The starting design is a 92-residue minibinder directed at an HTH arsR-type domain-containing protein.

Target sequence: MSTATVTHTSALSRVGNALSDDTRTGILLALRNGPARPSELARQLDVSKQVMSNQLACLRGCGLVTSIPEGRNVWYSLADPRLGHVLGELLELVVTIDPTCCSPDGCTCS

Starting binder sequence: SAYAALVKDFRELIKRKFDFMNKIVRNGNGMPLKVYAFVFEQFFRLVGNHKKGLEIFISHLEDFIKEVAGDPKLVKLVKKWKKKAEKALAAN

The two are predicted to dock like this:
């Protein structure tokens, strides 16, 4: 387990990194309503089972989702319901942001 | 106010999850009891000892009992969580 010092900046940066991938963001948004199985998420997001498995493992390792094993199925849920609320608030904010601004290649806003 | 905003957040968060669960029940694609228990525990912890939060949670559990009346095991689980939330409310 990492012994790195946790700060507000580093904690937020880790969440930002999780949200920088469209598939991971899509998973988190889909789970806002309630728990889901990987096959349902993969179908909803139009990605392979392998991609979904990898991304869910990443999100679970980061502590953003939790797994609930049940028989042959594994259900996933947001680790904290407040994450769903925060994501909803972020969506309301980003609707007004220029999508051509602040790309991975840099900020080009005029 | 800060108090009113918190109560609104509880209402929206809890309503969203119960809307989802109602949809699952109505479609006949029920979740396992273990998954329902996880959701109820999450919201019990979220509301903690907040009086209004507990009232909102209990109200939704009451309505959900009606929705799942045909599933005795699920009814029993929901009633257990309702009783737990009622005990927490009474301790306020």
């Amino acid at each position: 387990m990492s012994t790195a010092t946790v700060t507000h900046t580093s904690a937020l940066s880790r969440v930002g990194n999780a949200l920088s991938d469209d598939t991971r963001t899509g998973i988190l948004l889909a789970l806002r309503n309630g728990p889901a199985r990987p096959s349902e998420l993969a179908r909803q997001l139009d990605v392979s089972k392998q991609v979904m498995s990898n991304q869910l493992a990443c999100l679970r390792g980061c502590g953003l989702v939790t797994s609930i094993p049940e028989g042959r199925n594994v259900w996933y849920s947001l680790a904290d319901p407040r994450l769903g609320h925060v994501l909803g608030e972020l969506l309301e904010l980003v609707v007004t942001i220029d999508p051509t601004c602040c790309s991975p290649d840099g900020c080009t806003c005029s | 106010s800060a108090y009113a905003a918190l109560v609104k957040d509880f209402r929206e968060l809890i309503k969203r999850k119960f809307d989802f669960m109602n949809k699952i029940v109505r479609n006949g694609n029920g979740m396992p009891l273990k998954v329902y228990a996880f959701v109820f525990e999450q919201f019990f912890r979220l509301v903690g000892n907040h009086k209004k939060g507990l009232e909102i949670f209990i109200s939704h559990l009451e309505d959900f009992i009606k929705e799942v009346a045909g599933d005795p095991k699920l009814v029993k689980l929901v009633k257990k969580w309702k009783k737990k939330a009622e005990k927490a409310l009474a301790a306020n």

The binder meets the target with two helices and the loop between them. Helix 1 lies along target Arg32 to Pro35, while binder Met31 and Pro32 in the loop rest on target Trp75. Helix 2 crosses target Ile68, Pro35 and Ser77 and reaches target Pro81 and Arg82. All structures are computed, and each reported effect reflects a model's assessment of the interface, not a measurement.

## Candidate 1: Met31→Val/Leu46→Glu

Met31→Val/Leu46→Glu is predicted to diminish binding sharply relative to the starting design. Binder Met31 originally lies against target Pro35 and Trp75, and binder Leu46 against target Arg82. The model cannot place the variant reliably, so its contacts are unknown and neither edit can be singled out.

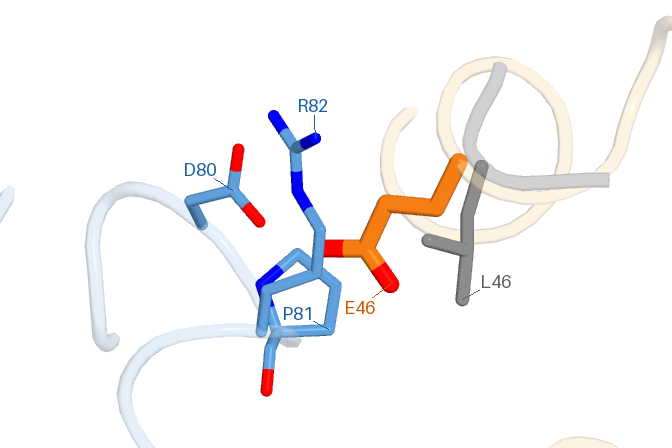
Leu46→Glu, laid onto the earlier pose near target Asp80, Pro81 and Arg82, with the old side chain gray, the new one orange and target residues blue. Only one of the repeated predictions is pictured each time, with dashes for its possible hydrogen bonds; only those that persist from model to model count as bonds in the text.

## Candidate 2: Ile24→Arg

Ile24→Arg comes out far ahead in the prediction and becomes the current lead. Isoleucine at this helix 1 position has no consistent partner, whereas arginine forms a salt bridge with target Glu40 and lies against target Trp75. Its reach and positive charge apparently outweigh any repulsion from nearby target Arg37.

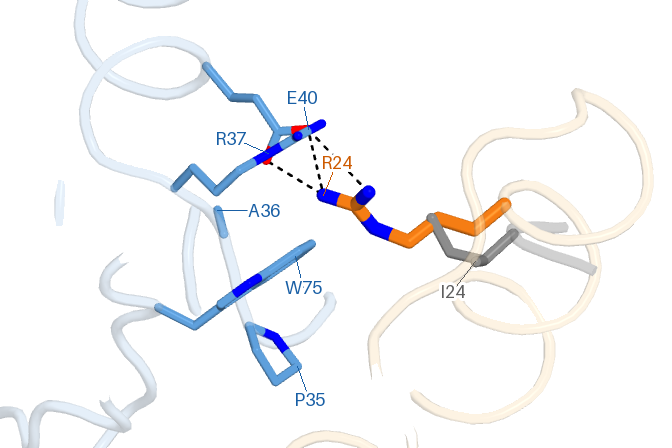
Ile24→Arg with target Pro35, Arg37, Glu40 and Trp75.

## Candidate 3: Val35→Ala/Leu46→Thr

Val35→Ala/Leu46→Thr is a much poorer predicted binder than the current lead. Binder Val35 sits among target Pro35, Ile68 and Trp75, but alanine only grazes the proline. Binder Leu46 covers target Pro81 and Arg82, while threonine hardly reaches the former. Other packing also loosens, suggesting that the smaller side chains together leave the interface underfilled.

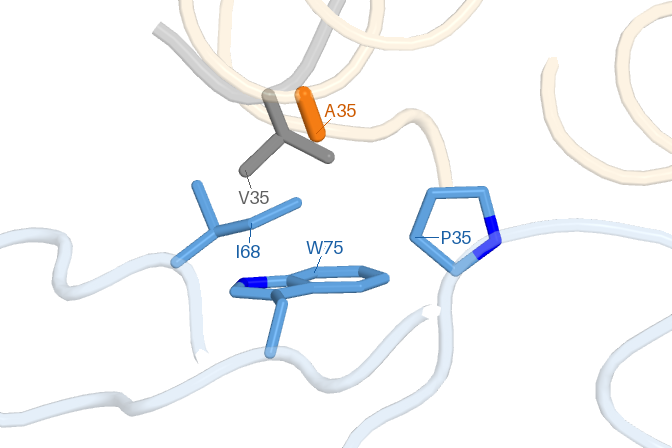
Val35→Ala with target Pro35, Ile68 and Trp75.

## Candidate 4: Phe38→His

Phe38→His leaves predicted binding about the same and is not carried forward. Phenylalanine contacts target Thr66, Ile68 and Ser77. Histidine gives up the threonine but hydrogen-bonds to the serine, and binder Val35 parts from target Ile68. The polar gain may offset the lost packing.

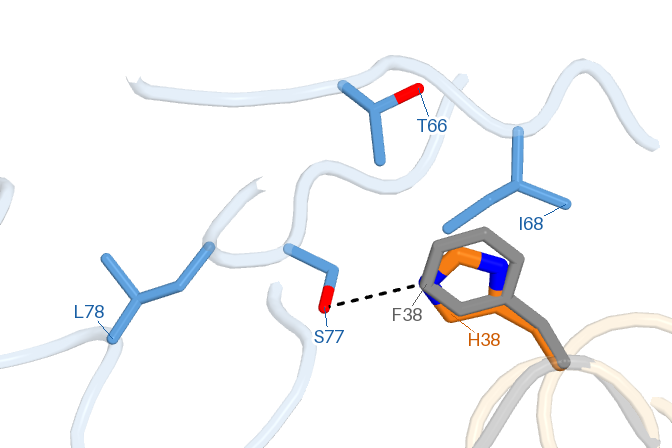
Phe38→His with target Thr66, Ile68, Ser77 and Leu78.

## Candidate 5: Asp9→His/Val35→Phe

With Asp9→His/Val35→Phe, the design is far less likely to bind, by the model. In the current lead, binder Asp9 hydrogen-bonds to target His85, and binder Val35 nestles against target Pro35, Ile68 and Trp75. No dependable arrangement emerges for the variant. Phenylalanine may crowd the valine's site, but the effects of the edits cannot be separated.

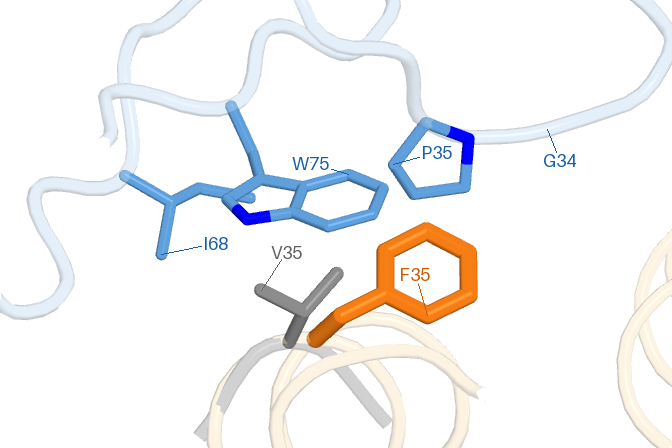
Val35→Phe, laid onto the earlier pose near target Pro35, Ile68 and Trp75.

## Candidate 6: Leu46→Tyr

Leu46→Tyr comes out behind in the prediction. Tyrosine touches target Pro81 and Arg82 as leucine does. Binder Lys17 even gains a hydrogen bond to the backbone of target Leu31, and binder Phe43 reaches target Pro81, so the contacts do not explain the decline.

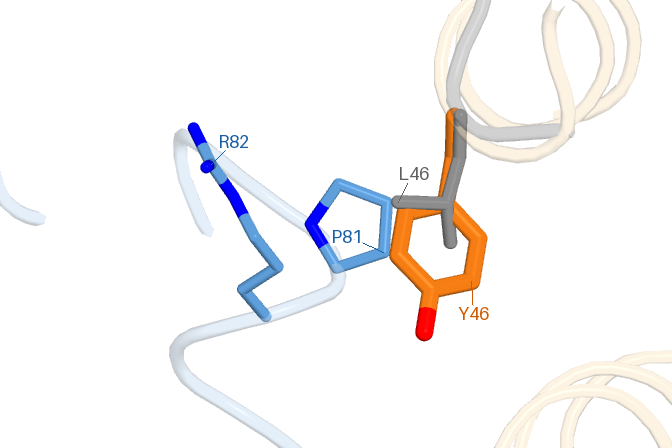
Leu46→Tyr with target Pro81 and Arg82.

## Candidate 7: Arg24→Tyr

Arg24→Tyr is predicted to diminish binding greatly. Tyrosine still rests on target Trp75, but offers target Glu40 a hydrogen bond in place of a salt bridge. Hydrogen bonds from binder Asn29 to target Arg37 and from binder Gln42 to target Ala79 also disappear. Reaching the same partners seems insufficient without the positive charge.

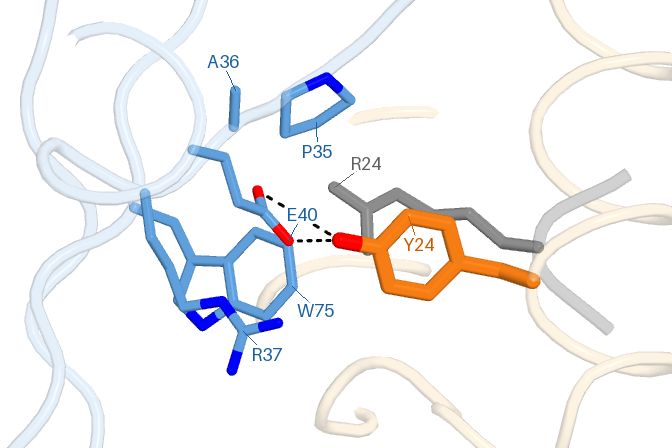
Arg24→Tyr with target Arg37, Glu40 and Trp75.

## Candidate 8: Leu46→Gln

Leu46→Gln gives a poorer predicted binder. Glutamine keeps leucine's contact with target Pro81 but loses target Arg82. Binder Leu13 also leaves that proline, and binder Gln42 loses its bond to target Ala79. Leucine may fit the nonpolar stem of the target arginine better than either a polar amide or a large ring.

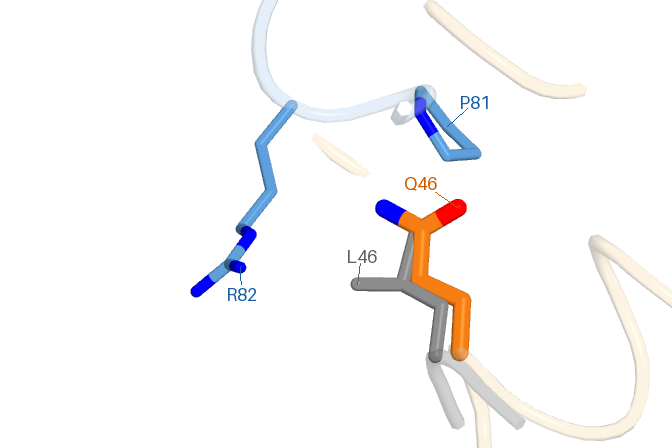
Leu46→Gln with target Pro81 and Arg82.

## Candidate 9: Val39→Trp

Val39→Trp makes the design less likely to bind, by the model. Both side chains touch only target Pro35. Binder Arg24 gains a hydrogen bond to that proline's backbone, but helix 1 loses interactions with target His85, Pro81 and Arg32. The bulky indole may shift how the binder sits.

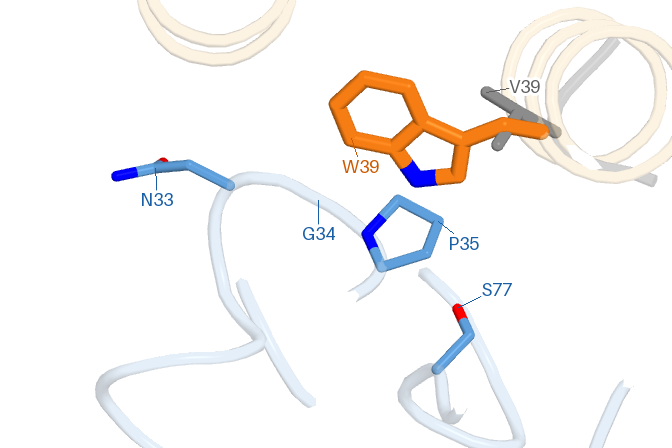
Val39→Trp with target Asn33, Gly34, Pro35 and Ser77.

## Candidate 10: Asp9→Thr

Asp9→Thr falls behind the current lead in the prediction. Threonine stays against target His85 but lacks aspartate's hydrogen bond to it. Removing a negative charge near target Glu89 apparently does not compensate.

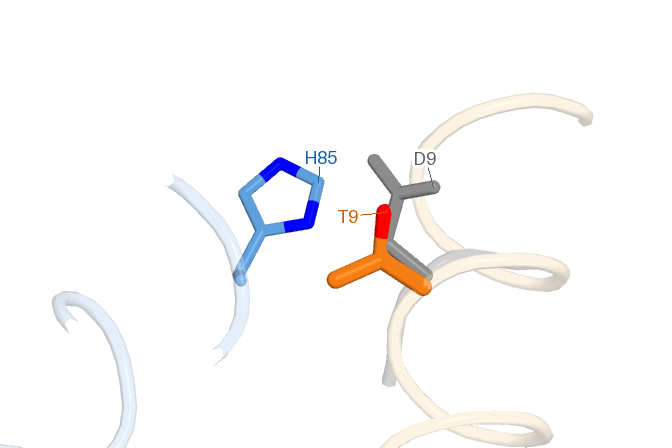
Asp9→Thr with target His85.

## Candidate 11: Arg24→Glu

Arg24→Glu yields a far poorer predicted binder. Glutamate loses arginine's hold on target Glu40 and Trp75 and finds no lasting substitute, despite the nearby positive charge of target Arg37. Binder Asn29 also loses its bond to that arginine. Together with the tyrosine result, this suggests that pairing a positive charge with target Glu40 is what matters here.

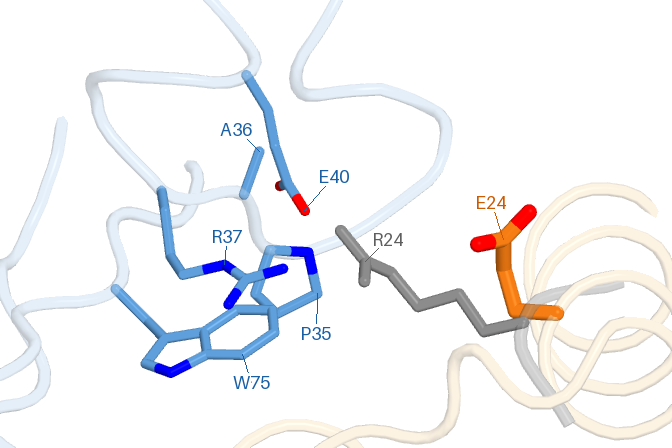
Arg24→Glu with target Arg37, Glu40 and Trp75.

## Candidate 12: Asp9→Ser/Asn29→Lys

Asp9→Ser/Asn29→Lys is predicted to diminish binding. Serine preserves the hydrogen bond to target His85, though not the packing. In the binder loop, lysine forfeits asparagine's hydrogen bond to target Arg37 and brings a positive charge close to target Arg43. Either change could contribute.

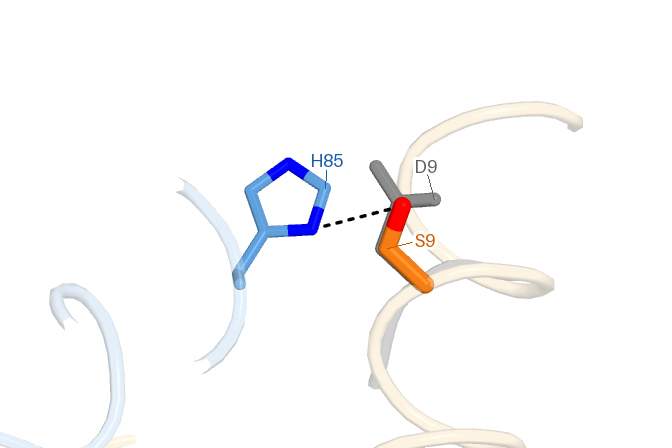
Asp9→Ser with target His85.

## Candidate 13: Lys17→Tyr

Lys17→Tyr is predicted to boost binding and joins Arg24 in the current lead. Lysine lies along target Asn33 and Gly34, whereas tyrosine spans target Gly34 and Pro81. The broad ring may help by bridging these separate stretches of the target. Binder Arg24 also gains a hydrogen bond to the backbone of target Pro35, and binder Phe43 takes over from Leu46 against target Pro81.

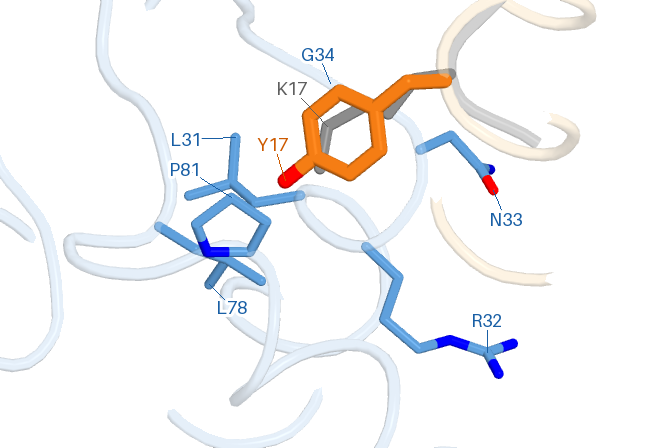
Lys17→Tyr with target Asn33, Gly34, Leu78 and Pro81.

## Candidate 14: Leu13→Thr

Leu13→Thr comes out roughly level in the prediction and is not retained. The smaller threonine loses target Arg82 but still touches target Pro81, which may be enough here. Binder Arg16 meanwhile moves its hydrogen bond from target Asn33 to the backbone of target Arg32.

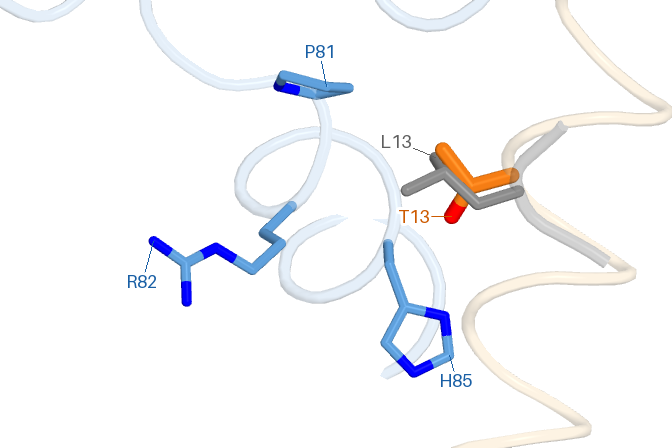
Leu13→Thr with target Pro81, Arg82 and His85.

## Candidate 15: Lys34→Trp

With Lys34→Trp, the model finds binding much less likely. Lysine extends along target Ile68 and Glu70 and hydrogen-bonds to the backbone of target Pro69. Tryptophan keeps only the glutamate contact, and binder Arg24 loses its bond to target Pro35. A slender, flexible chain ending in an amine appears to suit this target strand better than a rigid ring.

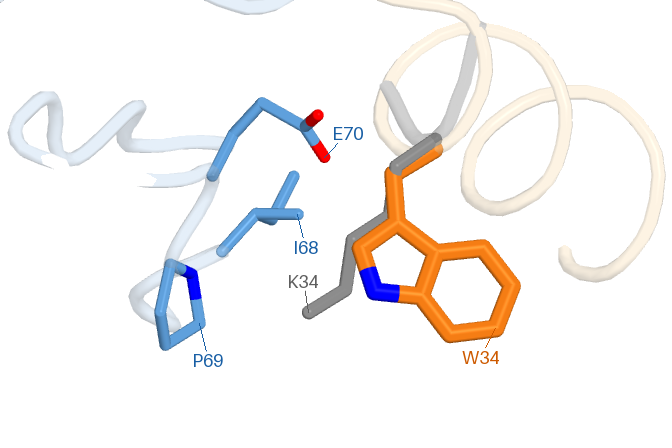
Lys34→Trp with target Ile68, Pro69 and Glu70.

## Candidate 16: Arg16→Trp

Arg16→Trp comes out far behind in the prediction. Arginine lies against target Arg32 and Asn33 and hydrogen-bonds to the latter. Tryptophan makes only a hydrogen bond to the backbone of target Arg32, and binder Asp9 no longer packs against target His85. The lost contacts seem to matter more than relief from neighboring positive charges.

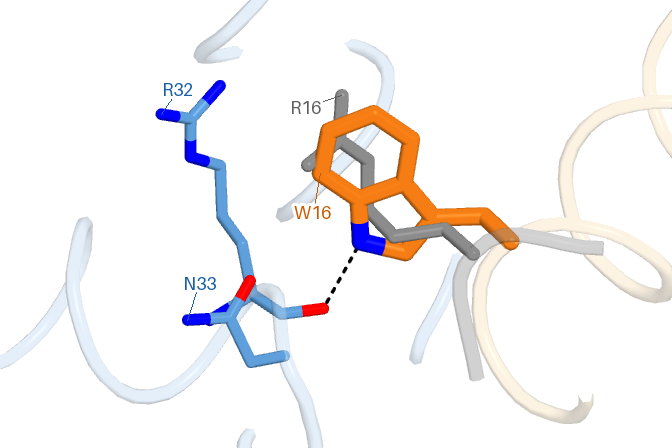
Arg16→Trp with target Arg32 and Asn33.

## Candidate 17: Gln42→Trp

Gln42→Trp is a much poorer predicted binder. Glutamine hydrogen-bonds to the backbone of target Leu78 and Ala79. Tryptophan spreads over target Leu78 to Pro81 without those bonds, while binder Tyr17 loses target Pro81. Wider coverage is probably a poor exchange for an amide that satisfies the target's polar backbone groups.

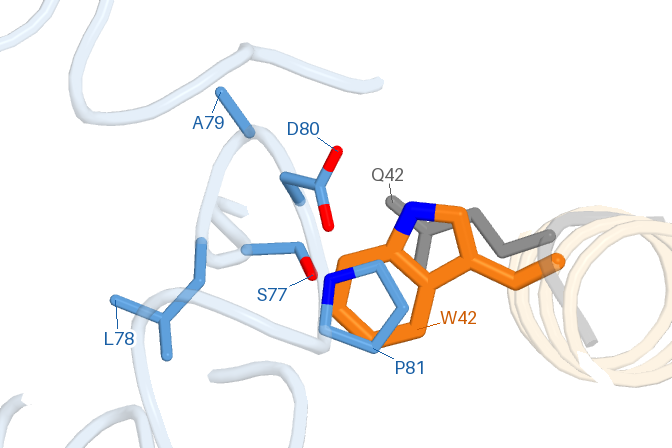
Gln42→Trp with target Leu78, Ala79, Asp80 and Pro81.

## Candidate 18: Phe20→Asn/Phe38→His

Phe20→Asn/Phe38→His is a better predicted binder, and both edits are kept. Binder Asn20 retains target Asn33 but gives up phenylalanine's contacts with target Gly34 and Pro35. Binder His38 stays on target Ile68 and exchanges packing against target Thr66 and Ser77 for a hydrogen bond to the serine. Histidine alone makes little difference in candidate 4, so the gain may depend on the asparagine or on the combination in this newer lead. The contacts do not readily account for it.

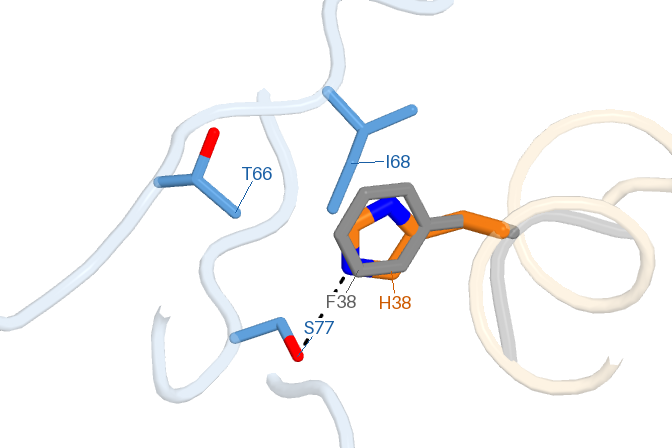
Phe38→His with target Thr66, Ile68 and Ser77.

## Final design and target preferences

Candidate 18 is the best overall. It carries Lys17→Tyr/Phe20→Asn/Ile24→Arg/Phe38→His, has a confidently modelled interface, and comes out far ahead of the starting design in the prediction.

Final binder sequence: SAYAALVKDFRELIKRYFDNMNKRVRNGNGMPLKVYAHVFEQFFRLVGNHKKGLEIFISHLEDFIKEVAGDPKLVKLVKKWKKKAEKALAAN

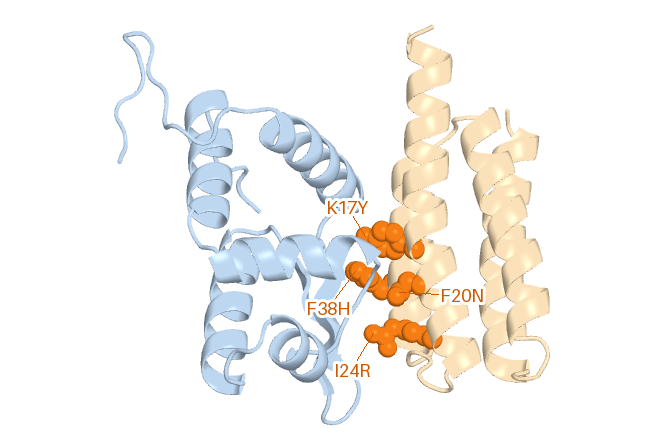
The final complex, with the target pale blue, the binder pale orange and side chains that differ from the start as orange spheres.

The predictions most clearly favor arginine at binder position 24, where it pairs with target Glu40 and lies against target Trp75. They also favor binder Tyr17 between target Gly34 and Pro81, binder Lys34 and Gln42 for hydrogen bonds to the target backbone, and binder Arg16 along target Arg32 and Asn33. Binder Asp9 is preferred beside target His85, and binder Asn20 and His38 are favored as a pair. Binder position 13 accepts leucine or threonine.

Moderately sized aliphatic side chains fare best at the nonpolar contacts, with binder Val35 and Val39 on target Pro35 and binder Leu46 on target Arg82. Support for binder Val35, as for Asn29 and Met31 in the binder loop, comes only from paired edits. The predictions argue against removing or reversing the charge at binder position 24, placing tyrosine or glutamine at 46, and introducing tryptophan at 16, 34, 39 or 42.